The target is a DUF2203 domain-containing protein from Verrucomicrobiota.

Target sequence: MSVPFQYSRHYTLEEAREMIPRIEQWLGEIHALNLQQEECRRWQHAMFEEGHDLGGNQIEAEVRNLSRLLHLLQEFKDREILITDLSRGLVDFPSMMGGEEVFLCWEIGQTDIIHWHALDSDSADRKPV

Starting minibinder sequence: MSKEEELRRLQDEVIAAARELKKNEDSASPEEIRRFYLKLLRFMRAFVDFDFSENEGDDGDDSEKIRAPLAGAIEFARKLKRNYDERQRRARQ

Structure prediction before any mutation:
Amino acid sequence: MSVPFQYSRHYTLEEAREMIPRIEQWLGEIHALNLQQEECRRWQHAMFEEGHDLGGNQIEAEVRNLSRLLHLLQEFKDREILITDLSRGLVDFPSMMGGEEVFLCWEIGQTDIIHWHALDSDSADRKPV
Amino acid sequence: MSKEEELRRLQDEVIAAARELKKNEDSASPEEIRRFYLKLLRFMRAFVDFDFSENEGDDGDDSEKIRAPLAGAIEFARKLKRNYDERQRRARQ
């Protein structure tokens, strides 16, 4: 009996390495857009209570920003690349070692992918590739 | 209420509001359009919160069932705004 794999996409080390520049760009955009949406949440009470933004220009802009944010998050999901800690910029790629699913892990600031860990553990148990 | 339950409730509210506005979309008031955008914004924020809380790959077909109606709602909101802007331009001529 075999257990089905948890992920449908498995990256070789080279495939994961090739994604790093794009992931850095996407994480930077996600961070900026998340700060914008958090700021918008703080002023939203005044908009609701006072009826400001007639014509919807500020709300329309926020919908556009959130749409971009959701799109970027979907890019990670479509590729099965996991953002495991957004504030640290920690990312996991599903991979295979010896027929077993593992994560290749990468963190913002690293120029290469140099660690892995088992699916049922976290980055604290990571091992060199 | 779980984040998924809240997200589905907000989705249902957006879908219901869109159905009502489609009955009179060519005459929707700026306040009706603003109100629809606010419902859409609340739904989108809940979706962002849901996406951030999910760091595993268990969002297959269920996530897609939520995302597909969102794309339609965004397009409808844009259509309402374009329609209103066009009506205002004609009224000034």

Every structure and every effect on binding described here comes from computation, not experiment.

The first design, Y37->V/S63->E/K81->L, is predicted to be strongly deleterious. On binder helix 2, Y37 spans target I59, E60 and V63, whereas valine reaches only I59, and binder L40 and L41 lose hold of V63. On helix 3, E63 gains a salt bridge to target K77, and L81 trades target E60 for L54 and I59. The thinner packing may matter, but no single swap can be blamed. The starting design stays.

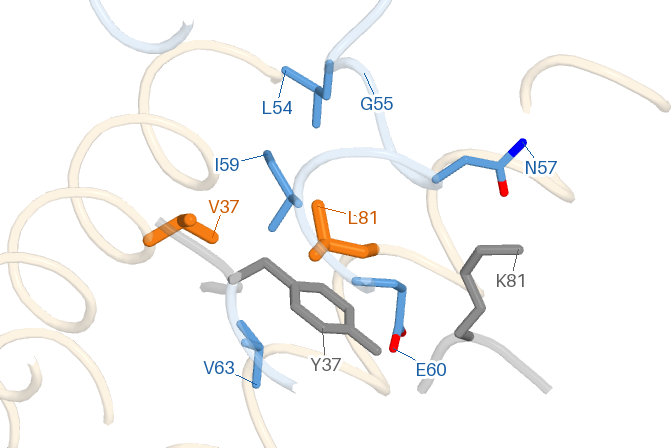
Y37->V and K81->L near target L54, I59, E60 and V63, with old side chains gray, new ones orange and target residues blue. In every panel, a dashed line is a polar contact in that particular model; the discussion ignores those that don't recur across predictions.

V48->K/F52->L/R78->L is predicted to be beneficial. On helix 2, K48 keeps valine's packing against target L69 and L70 and adds a hydrogen bond to N34, as suits a long hydrocarbon stem with a polar tip. L52 retains target L73 and L86, though not N34. On helix 3, L78 meets target R64, where arginine had no steady partner and may have been repelled. All three swaps carry forward in the best design so far.

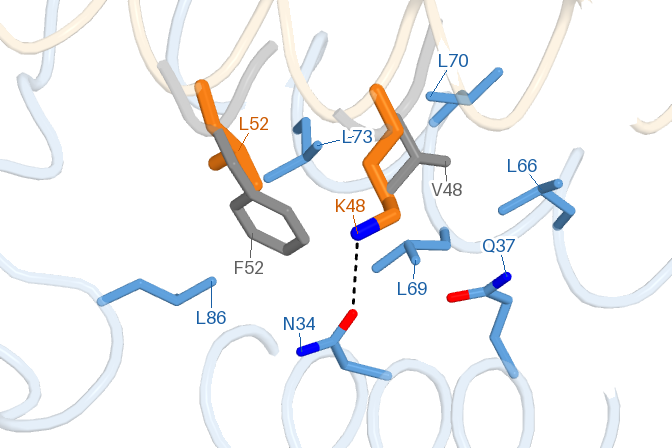
V48->K and F52->L beside target N34, L69, L70, L73 and L86.

K48->E/L52->H is predicted to be strongly deleterious. Glutamate loses the bond to target N34 and shifts from L69 toward L73, while histidine gives up both of L52's partners, target L73 and L86. An acid and a polar ring probably suit this leucine-rich surface poorly.

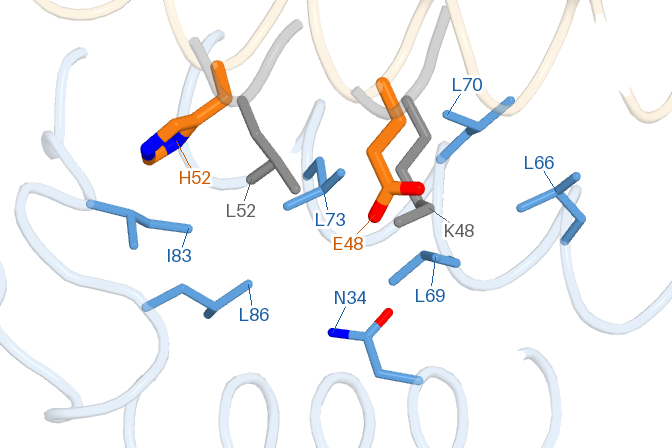
K48->E and L52->H near target N34, L69, L70, L73 and L86.

For R34->T/G60->D/S63->V, the predicted effect is neutral. On helix 2, T34 replaces arginine's glancing contacts with packing on target F48 and hydrogen bonds to the backbone of loop residues D53, G55 and G56. Neither D60 nor V63, on binder helix 3, steadily touches the target. The new bonds bring no net gain, and neutral designs like this are not kept.

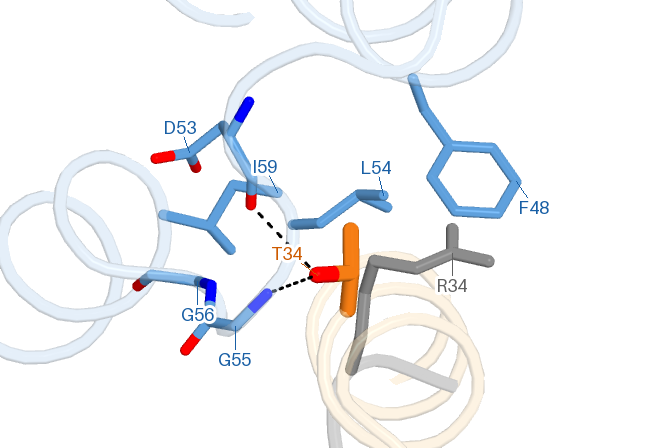
R34->T beside target F48, D53, G55 and G56.

D51->M/S63->V is predicted to be beneficial and becomes the best design so far. Position 51, on helix 2, exchanges a salt bridge with target K77 for packing against L73 and Q74, plausibly extending the nonpolar contact made by binder L52. Binder K48 also gains a salt bridge to target E38. The new V63 only grazes the target and was part of the preceding neutral design, so methionine is the likelier contributor, though it is not tested alone.

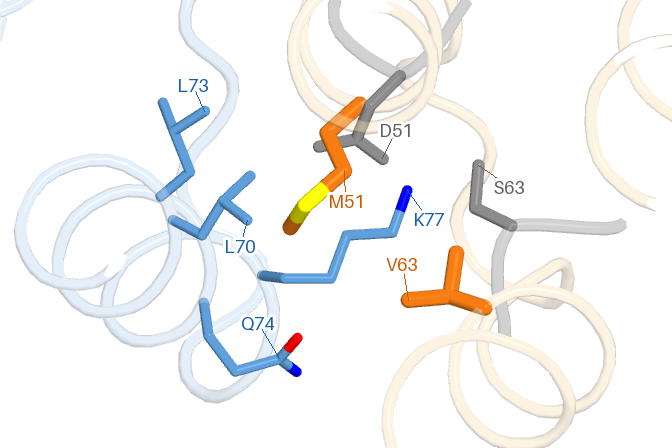
D51->M and S63->V near target L73, Q74 and K77.

With L38->S/L41->I/R45->K, all on helix 2, the prediction is neutral. Serine drops L38's contacts with target F48 and I59. I41 still packs on target E62 and V63, exchanging I59 for L66. K45 loses hydrogen bonds to target Q37 and Q44 but preserves the salt bridge to E62. Conserving the chemistry at 41 and 45 may be enough, and L38 appears dispensable.

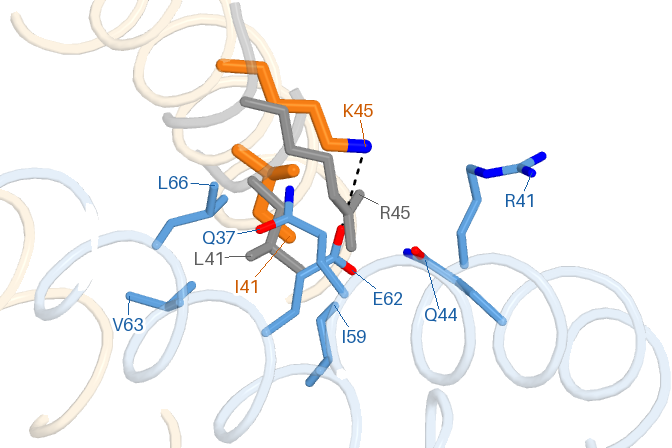
L41->I and R45->K near target I59, E62, V63 and L66.

M44->L/K48->L/L78->E is predicted to be strongly deleterious. The model cannot place this binder with confidence, so there are no new contacts to interpret. The swaps remove M44, which lies across target V63, L66, S67 and L70 from the middle of helix 2, along with K48's polar tip. They also put an acid at 78, near target E60. Any of these could contribute.

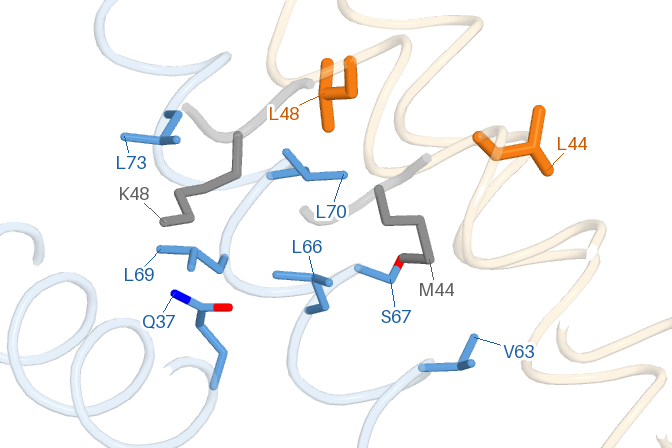
M44->L and K48->L, laid onto the earlier design's pose, near target Q37, V63, L66, S67, L69 and L70.

Y37->G/L38->V comes out neutral in the prediction. Glycine surrenders nearly all of tyrosine's packing on target I59, E60 and V63, while V38 keeps F48 but loses I59. This end of helix 2 seems forgiving, which makes the loss of tyrosine an unconvincing explanation on its own for the first design's result.

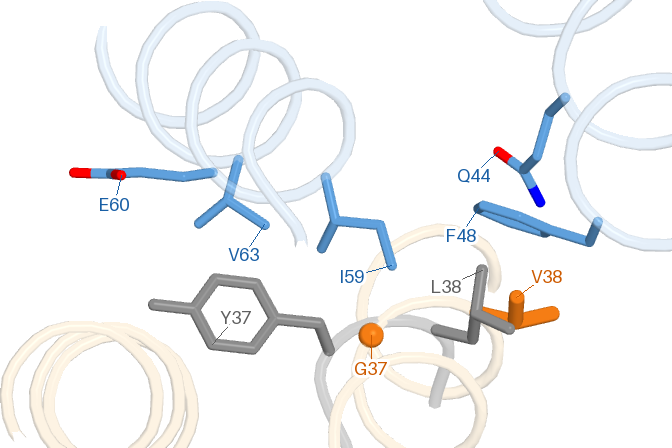
Y37->G and L38->V beside target F48, I59, E60 and V63.

A deleterious effect is predicted for M44->Q/K48->A. Glutamine retains much of methionine's reach and hydrogen bonds to target S67 and the backbone of V63. Alanine barely reaches the target leucines and cannot bond to N34 or E38, and binder R45 loses its salt bridge to E62. The new hydrogen bonds apparently do not repay these losses and the cost of placing an amide among nonpolar side chains.

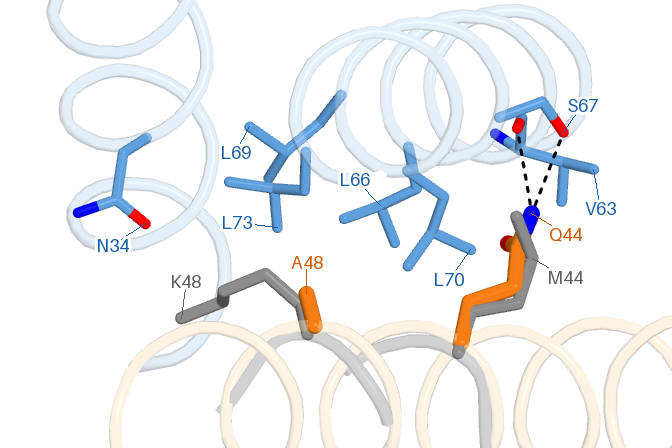
M44->Q and K48->A near target N34, V63, S67, L69 and L70.

L41->A/M44->A is predicted to be strongly deleterious. A41 merely brushes the target where leucine packed on I59, E62 and V63, and A44 keeps only L66 of methionine's partners. Shortening side chains on successive helical turns probably leaves the center of the interface underfilled.

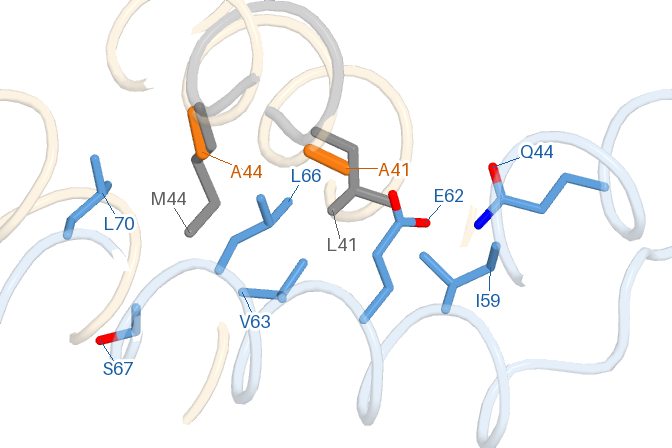
L41->A and M44->A facing target I59, E62, V63, L66, S67 and L70.

The helix 3 swaps R67->W/L78->K/K81->H are predicted to be neutral. Tryptophan extends arginine's contact with target Q74 to L70 and H71. K78 largely lets go of target E60 and R64, and H81 replaces a salt bridge to E60 with a hydrogen bond and packing. Gains and losses may cancel, or these positions may contribute little.

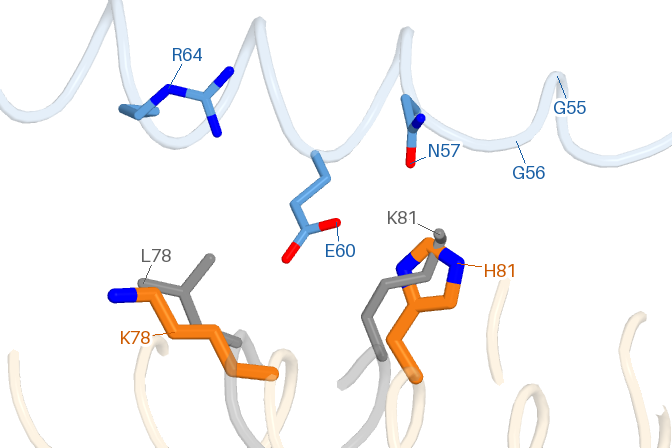
L78->K and K81->H near target G56, N57, E60 and R64.

Y37->M/L70->D is predicted to be deleterious. M37 turns from target I59, E60 and V63 toward F48, and binder L38, L40 and L41 each lose a packing contact. Binder position 70, on helix 3, hardly touches the target before or after. Since glycine is tolerated at 37, aspartate may be disturbing the binder's own helix packing, but the contacts cannot establish that.

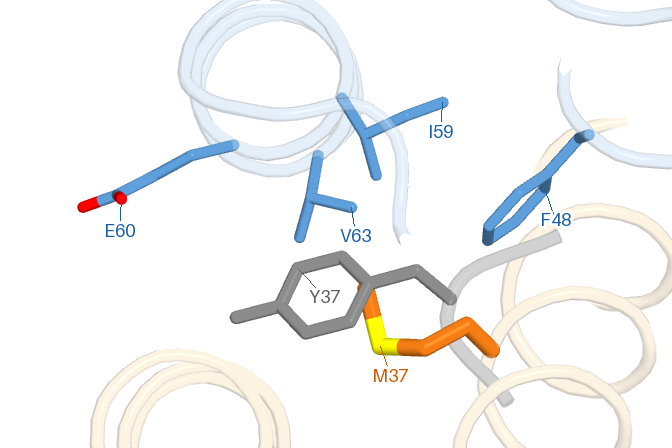
Y37->M near target F48, I59, E60 and V63.

In the binder loop after helix 2, N55->D/E56->N has a neutral predicted effect. D55 loses asparagine's contact with target L82, while position 56 goes from grazing target K77 to bonding with it through the backbone. These peripheral contacts seem to count for little.

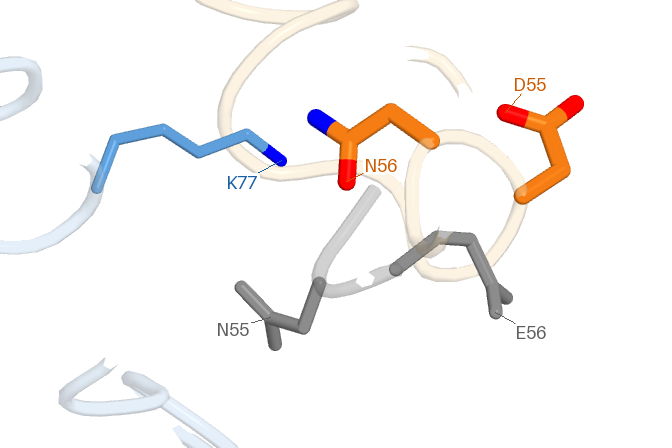
N55->D and E56->N near target K77, with the old binder laid onto the new pose.

N55->D/R67->Y/L78->E is predicted to be strongly deleterious. D55 again leaves target L82, Y67 moves from target Q74 to L70, and E78 abandons target E60 and R64. D55 has already appeared in a neutral design, as have an aromatic at 67 and lysine at 78. Suspicion therefore falls on glutamate, perhaps repelled by target E60, although tyrosine is not cleared.

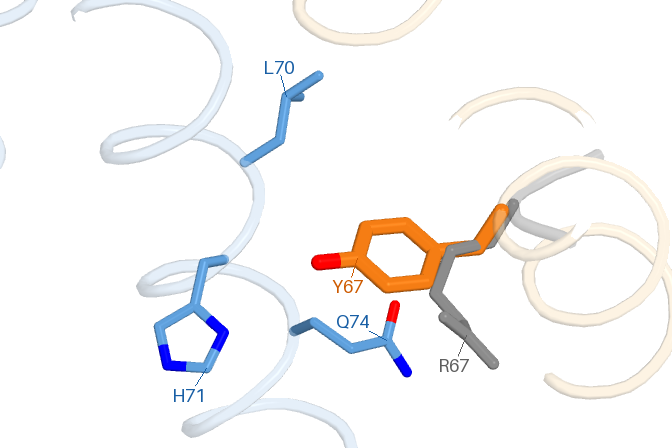
R67->Y beside target L70, H71 and Q74.

The prediction for M44->L/E56->D is strongly deleterious. Leucine holds only target L66, losing V63, S67 and L70, and binder K48 loses its bond to N34. The loop swap removes just a faint contact with target K77. Position 44 is thus the likelier cause: branched leucine is nonpolar too, but seems unable to match methionine's flexible reach.

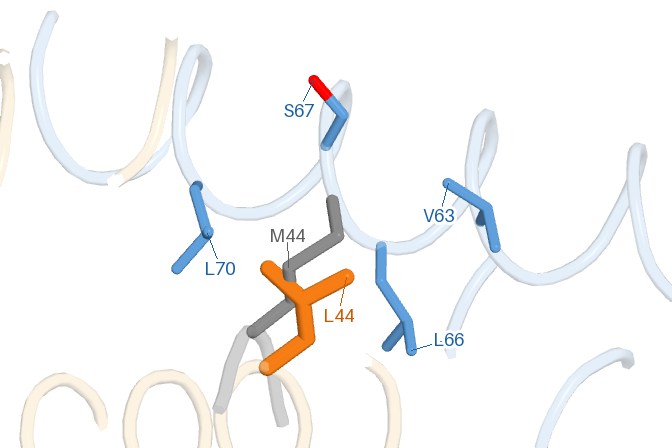
M44->L facing target V63, L66, S67 and L70.

M44->Q/M51->Q is also predicted to be strongly deleterious. Q44 again bonds to target S67 and the V63 backbone, but now misses L70. Q51 trades packing on target L73 and Q74 for a hydrogen bond to Q74 and contact with K77, and binder L52 slips off L86. Polar groups of similar size appear to be poor substitutes for these methionines.

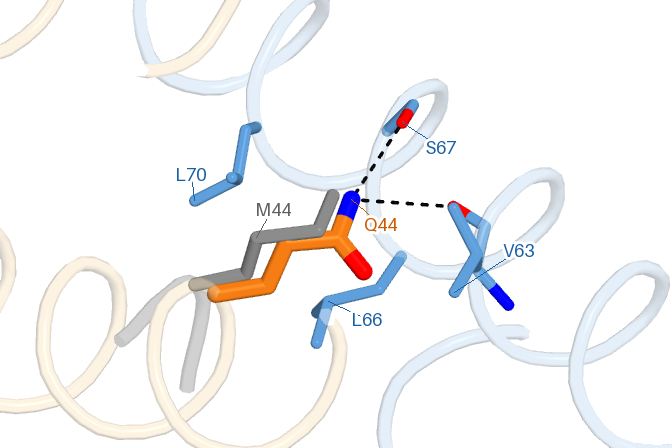
M44->Q facing target V63, L66, S67 and L70.

For L40->I/L52->V, a strongly deleterious effect is predicted. On helix 2, I40 barely reaches target V63, where leucine packed, while V52 still contacts target L73 and L86. These modest changes do not explain so large an effect. Both new residues branch close to the backbone, which could weaken the helix or alter its fit.

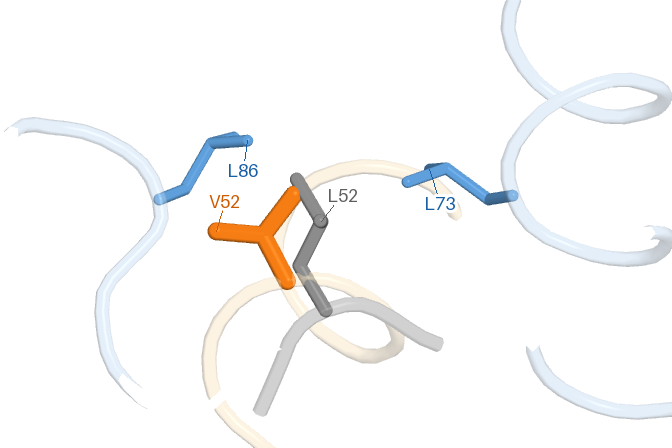
L52->V beside target L73 and L86.

The loop swaps E54->L/N55->D are predicted to be neutral. L54 packs against target K77, which glutamate only skimmed, while D55 loosens the contact with target L82. Rearranging the rim again leaves the best design so far in place.

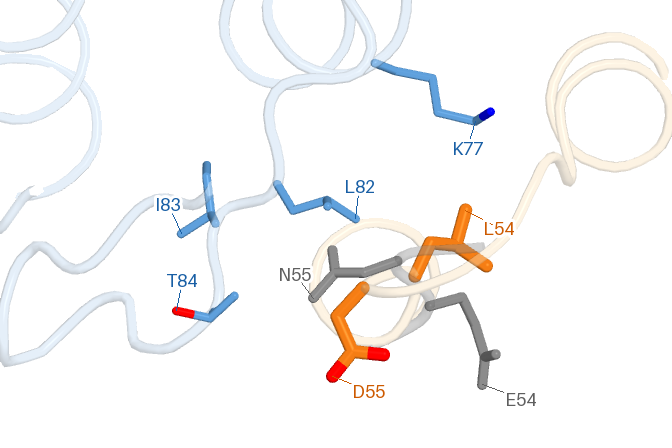
E54->L and N55->D near target K77 and L82.

The best design overall carries V48->K/D51->M/F52->L/S63->V/R78->L. It has a confidently modelled interface and is predicted to bind better than the starting design.

Final sequence: MSKEEELRRLQDEVIAAARELKKNEDSASPEEIRRFYLKLLRFMRAFKDFMLSENEGDDGDDVEKIRAPLAGAIEFALKLKRNYDERQRRARQ

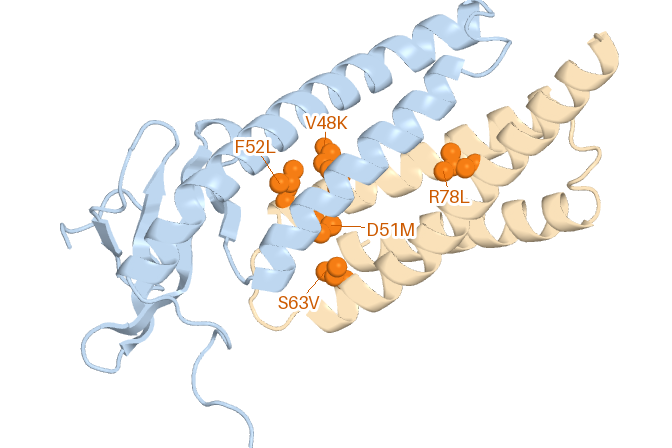
The final complex, with the target pale blue, the binder pale orange and the side chains that differ from the start as orange spheres.

The predictions favor a binder helix that lays nonpolar side chains along target V63, L66, L69, L70, L73 and L86. Methionine at binder position 44 looks central, since every design replacing it fares worse, though always alongside other swaps. Around it, the favored residues are leucine or isoleucine at 41, methionine at 51 and leucine at 40 and 52. Lysine at 48 covers target leucines while reaching N34 and E38, and arginine or lysine at 45 pairs with target E62.

Binder positions 34, 37 and 38 and the loop at 54 to 56 accept some substitutions without predicted gain. The predictions argue against shortening or branching the side chain at 44, putting polar residues at 44, 51 or 52, and placing glutamate at 48 or 78. Aspartate at 70 and the pairing of isoleucine at 40 with valine at 52 are also suspect. Throughout, they favor keeping the nonpolar center well filled over adding hydrogen bonds at its edge.